Side chain choices in a minibinder against D-ribose pyranase

The target is D-ribose pyranase from Thermotoga petrophila. The site combines a strand running from Lys96 to Val100, its adjoining loops, and a helical surface that includes Glu71, Asn74, Glu75 and Arg81.

Target sequence: MKRVGILNSTISEMVANMGHTDMLAIVDMGFPIPDGAKKVDLVVDKGKPGLLEVVEVILKELEVEKIILAEEMNEKNPETRDLLINLVGKNNSNVKIEFVPHEEFKKISRTSKGFVRTGADRPYSNVILVSGVIF

Starting binder, 66 residues: GPPPRFEFNANYGNKENREEMKKSFKEFLKRARKKGKLSKGEKRIIKDRYKFYKRLLKEGEELEKQ

Predicted starting complex, target first:
């Protein structure tokens, strides 16, 4: 069996298929995932799994050059914002942050390679991970 | 069209990264002015981005103290 890395087979496959600038959306339980989009539904219950624990696992194997967050998070969910920024900054010294209005966030997410639905139940607990390169 | 982009390094507690943020914001302003005549909506976006940018600088200074 796998000892390390992303153990979820579907998420592992999604990450393996991502090239430079491809995107993966990690979203809260209420986010409107488009019909026909590739979706990994991890929700067990409210808050389970949390956003940060899912992102942390994905960052084990996905080279991330930028994350995109909703501007509304700055006022409505600053605690999650701060924890996310800290998590990605520790993972990569060159990772960039971009804030966009939530409506723009939803439009951008439609071009992602897929969606990972978490049990996150705090406002605007969504992040788009933008793939970098390892070379 | 879409507004000019403004992005910053996640590690903005670092002074060099904050200097890069300042350069990035100056470039944002330059690009925003190159669009020619600015509407009221565009001026408001620039004003809101400037307020956010100033808050990031202050937050970065506080993070540096940690």
């Amino acid at each position: 069996m796998k000892r390390v890395g992303i153990l979820n087979s579907t998420i592992s496959e999604m990450v393996a298929n991502m090239g430079h600038t491809d995107m993966l959306a990690i979203v809260d339980m209420g986010f409107p995932i488009p019909d026909g989009a590739k979706k990994v539904d991890l929700v067990v219950d409210k808050g389970k799994p949390g956003l940060l624990e899912v992102v942390e696992v994905i960052l084990k194997e996905l080279e991330v050059e930028k994350i995109i967050l909703a501007e509304e998070m700055n006022e409505k969910n600053p605690e999650t914002r701060d924890l996310l920024i800290n998590l990605v900054g520790k993972n990569n010294s060159n990772v960039k942050i971009e804030f966009v209005p939530h409506e723009e966030f939803k439009k951008i997410s439609r071009t992602s390679k897929g969606f990972v639905r978490t049990g996150a139940d705090r406002p605007y607990s969504n992040v788009i991970l933008v793939s970098g390169v390892i070379f | 069209g879409p507004p000019p982009r403004f992005e910053f390094n996640a590690n903005y507690g670092n002074k060099e990264n904050r200097e890069e943020m300042k350069k990035s914001f100056k470039e944002f302003l330059k690009r925003a002015r190159k669009k020619g005549k600015l509407s009221k909506g565009e001026k408001r976006i620039i004003k809101d981005r400037y307020k956010f940018y100033k808050r990031l600088l202050k937050e970065g200074e506080e993070l540096e103290k940690q």

All structures and binding effects described here come from computational prediction, with no laboratory measurement behind them. Each variant is built on and compared with the working design, meaning the best one so far.

The first variant, Phe8Gln/Arg55Gln, is predicted to diminish binding sharply. In the starting binder, Phe8 on the strand pairs its backbone with target Ile97 and rests its ring against Ile97 and Phe99, while Arg55 in the second helix lies near the like-charged target Arg81. The mutant cannot be placed reliably on the target. Lost hydrophobic packing is a plausible cause, though the two mutations are not separated.

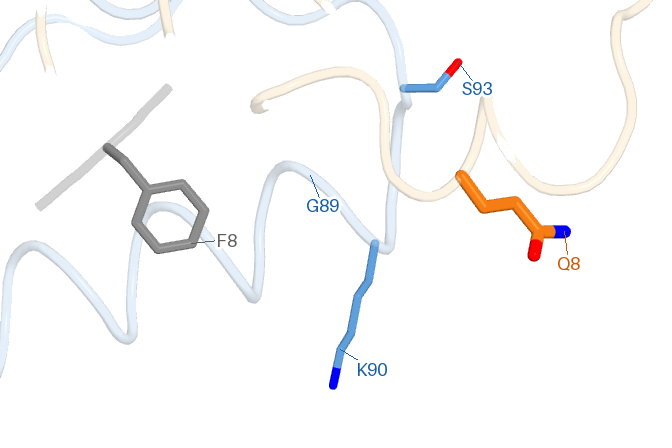
Phe8Gln with the old binder overlaid on the new pose, showing the old side chain in gray, the new one in orange, and target Gly89, Lys90 and Ser93 in blue. Throughout, dashed lines are the polar contacts of just the one model drawn; some don't hold up in repeat predictions, and the text doesn't count them.

Phe8Asp/Glu59Gln is also far less likely to bind, by the model. It puts a charge in place of the strand's aromatic ring and removes the second-helix acid that forms a salt bridge with target Arg81. Again no dependable pose emerges, which suggests that polar replacements for Phe8 are costly. The starting binder stays in place.

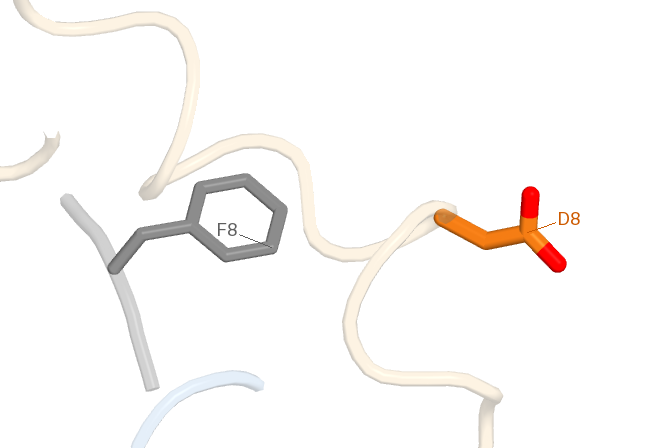
Phe8Asp with the old binder overlaid on the new pose and no target residue near enough to draw.

Ala32Tyr/Phe52Leu is predicted to boost binding greatly and becomes the working design. Position 32, in the first helix, has no consistent target contact before or after. In the second helix, Phe52 touches target Asn74 and Phe99, whereas Leu52 keeps only Phe99, and binder Arg55 now lies against Asn74 and hydrogen bonds to its backbone. The smaller leucine may let the helix settle better, but neither mutation is tested alone.

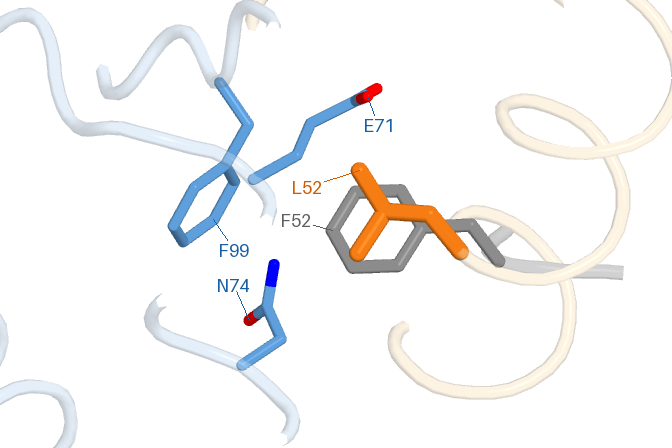
Phe52Leu beside target Glu71, Asn74 and Phe99.

Asn9Gln/Leu56Lys is expected to be a much weaker binder and is dropped. On the strand, Gln9 touches target Asn94 but lacks the hydrogen bond from Asn9 to the Ser93 backbone, and binder Asn11 loses its bonds to Gly89 and Ser93. In the second helix, Leu56 only grazes target Arg81. Lys56 reaches Asn74 and Phe99 but brings a positive charge close to that arginine. Either the repulsion or the disturbed loop could be responsible.

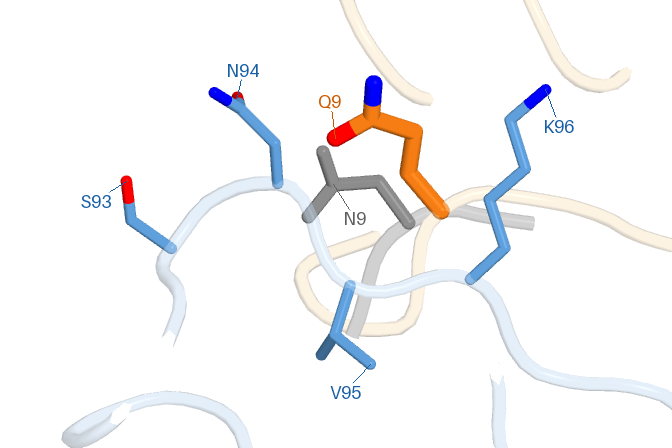
Asn9Gln with target Ser93, Asn94, Val95 and Lys96.

Glu7Thr leaves predicted binding essentially unchanged and is not kept. On the binder strand, Glu7 forms a salt bridge with target Lys66 and touches Lys96, but sits near the acidic Glu98. Thr7 simply rests against Glu98, so the lost attraction and the relieved repulsion may cancel.

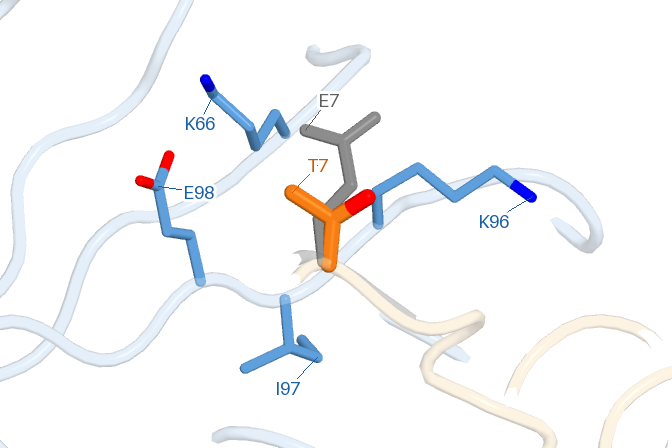
Glu7Thr with target Lys66, Lys96, Ile97 and Glu98.

Arg5Tyr/Ala10Phe is computed to be highly unfavorable and is discarded. These positions lie in the loops flanking the binder strand. Arg5 makes a salt bridge with target Glu98, and Ala10 pairs its backbone with Val95 while tucking against Ile97. The mutant has no reliable placement, so crowding by the phenyl ring and loss of the salt bridge remain only possible explanations.

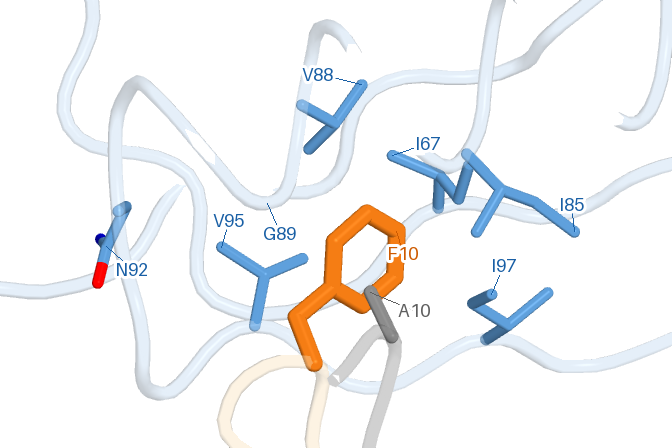
Ala10Phe among target residues including Ile85, Val88, Val95 and Ile97.

With Glu59Tyr, the design is about as likely to bind, by the model, and the mutation is left behind. The salt bridge to target Arg81 disappears and the tyrosine finds no lasting partner, suggesting that this ion pair is dispensable.

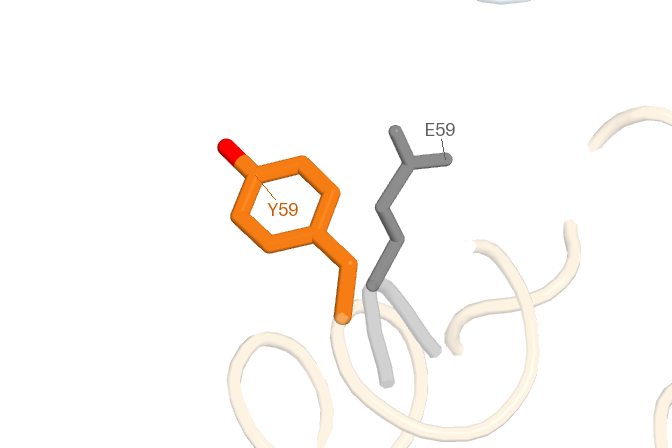
Glu59Tyr with the old binder overlaid on the new pose and no target residue within drawing range.

Glu7Thr/Asp48Ala is predicted to boost binding, and both mutations carry forward. Thr7 again lies against target Glu98. In the second helix, Asp48 sits near the like-charged target Glu71, whereas Ala48 nestles against Asn74. Since Glu7Thr alone is neutral, relief of the repulsion at position 48 probably helps, perhaps in concert with the threonine.

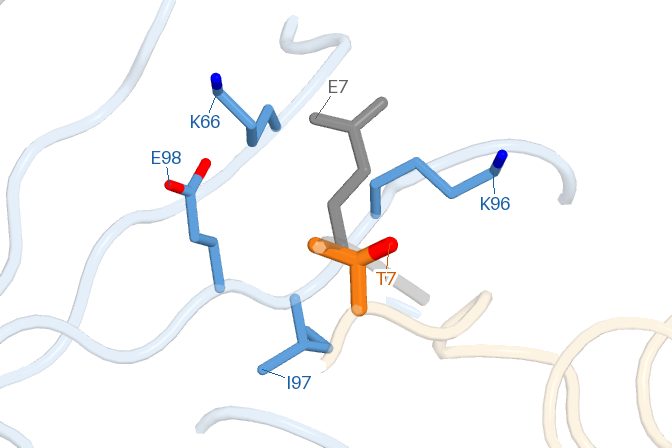
Glu7Thr facing target Lys66, Lys96, Ile97 and Glu98.

Phe8Tyr/Arg49Thr is computed to be favorable and becomes the working design. Tyr8 keeps the backbone pairing and packing with target Ile97 but gives up Ile85 and Phe99. Position 49, in the second helix, trades a salt bridge with target Glu71 for a hydrogen bond to Asn74. Binder Phe6 also gains a backbone bond to Phe99, and Arg5 a salt bridge to Glu104, so extended strand pairing may contribute.

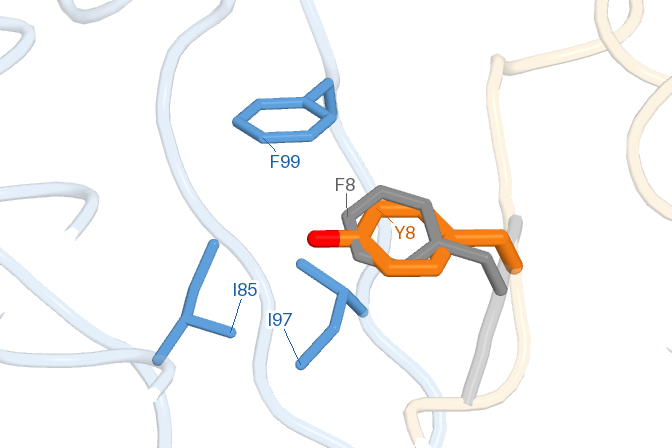
Phe8Tyr with target Ile85, Ile97 and Phe99.

Tyr8Phe/Thr49Met makes no appreciable difference to predicted binding and is not adopted. Phe8 holds target Ile97 as tyrosine does, while Met49 replaces the hydrogen bond with packing against Glu71, Asn74 and Phe99. This hints that the previous gain owes more to replacing Arg49 than to adding either hydroxyl.

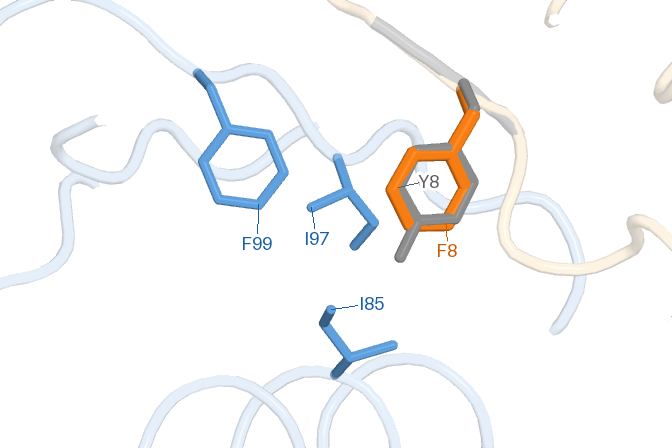
Tyr8Phe with target Ile85, Ile97 and Phe99.

Tyr32Arg/Arg44Lys is computed to be neutral, so the working design stands. Binder Tyr32 by now hydrogen bonds to target Glu71, and arginine substitutes a salt bridge. In the second helix, Lys44 still touches target Glu75 but loses both the salt bridge to it and the closeness to positively charged Lys76. These look like even trades.

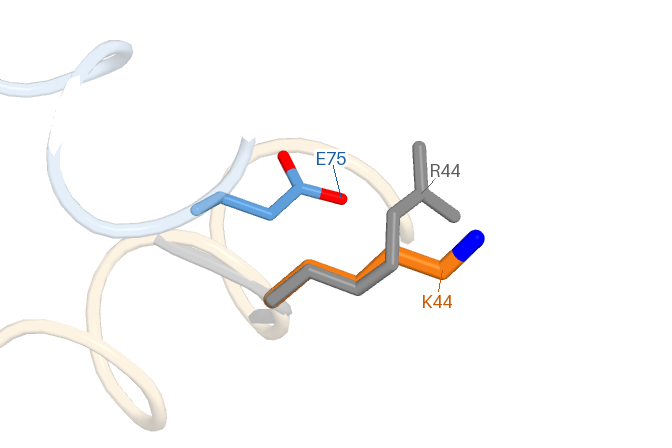
Arg44Lys next to target Glu75.

Phe28Tyr is expected to give a stronger binder and is kept. In the first helix, Phe28 only brushes target Glu71, whereas tyrosine hydrogen bonds to it. As this is a single mutation, the gain belongs to the added hydroxyl, most likely because it offers the acid a donor.

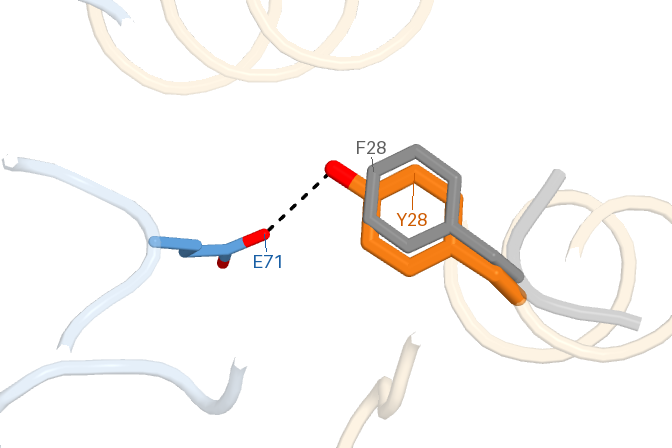
Phe28Tyr next to target Glu71.

Pro4Phe has little effect on predicted binding and is set aside. Either residue in this binder loop leans on target Pro101, and the larger ring seems to add nothing useful.

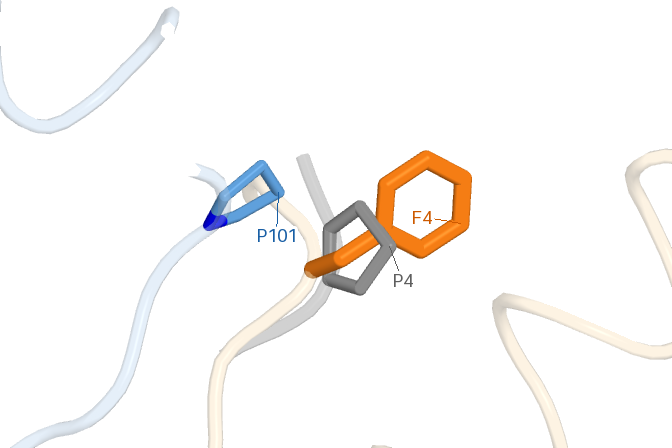
Pro4Phe beside target Pro101.

Tyr8Phe/Ser39Asp is expected to bind about as well as the working design, which is retained. Phe8 preserves the contacts with target Ile97, and binder loop position 39 has no regular partner as either residue. The Tyr8 hydroxyl again appears optional.

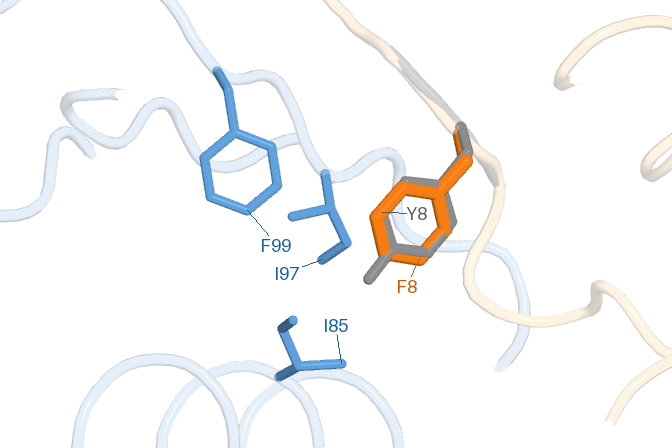
Tyr8Phe alongside target Ile85, Ile97 and Phe99.

Pro3Phe/Tyr8Trp is neither more nor less likely to bind, by the model, and is not taken up. In the binder's opening loop, Phe3 adds target Val100 to the existing Glu104 contact. Trp8 keeps the backbone pairing and spreads across Ile85, Ile97 and Phe99. Binder Pro4 and Arg5 lose packing, however, which may offset those additions.

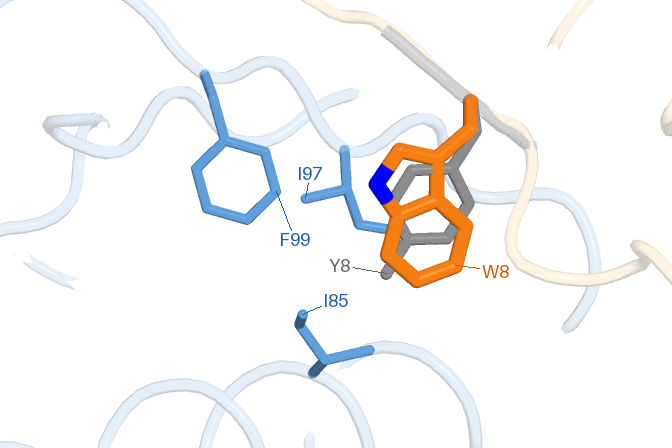
Tyr8Trp with target Ile85, Ile97 and Phe99.

The best design overall is Glu7Thr/Phe8Tyr/Phe28Tyr/Ala32Tyr/Asp48Ala/Arg49Thr/Phe52Leu, which is predicted to be a far stronger binder than the start.

Final sequence: GPPPRFTYNANYGNKENREEMKKSFKEYLKRYRKKGKLSKGEKRIIKATYKLYKRLLKEGEELEKQ

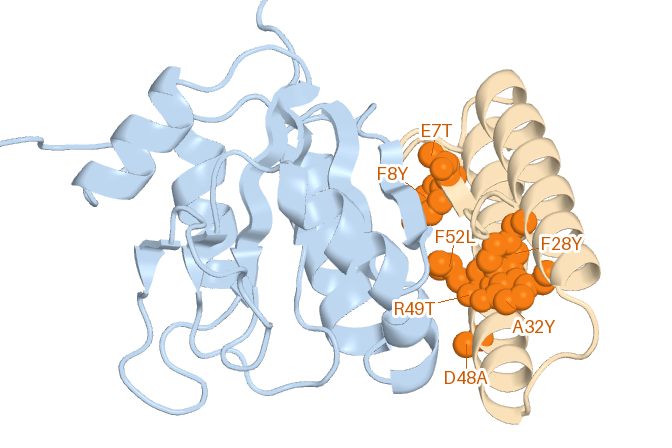
The final complex, with the target in pale blue, the binder in pale orange and side chains that differ from the start as orange spheres.

Against this target, the predictions favor a binder that pairs with the exposed strand, with the backbones of binder residues 6, 8, 10 and 11 bonding to target Phe99, Ile97, Val95 and Ser93. Position 8 suits an aromatic ring over Ile97, and Phe, Tyr and Trp all serve. On the binder helices, they favor hydrogen bond donors facing target Glu71, most clearly Tyr28, with Tyr or Arg at 32. They also favor a small neutral residue at 48 and Thr or Met at 49 beside target Asn74, with Leu52 against Phe99, although this evidence comes from paired mutations.

The predictions argue against an acid at binder position 48 and, again from paired mutations, against Gln or Asp at 8, Gln9 together with Lys56, and Tyr5 together with Phe10. Larger rings at positions 3 and 4 bring no computed benefit, and the salt bridges from positions 7 and 59 appear expendable.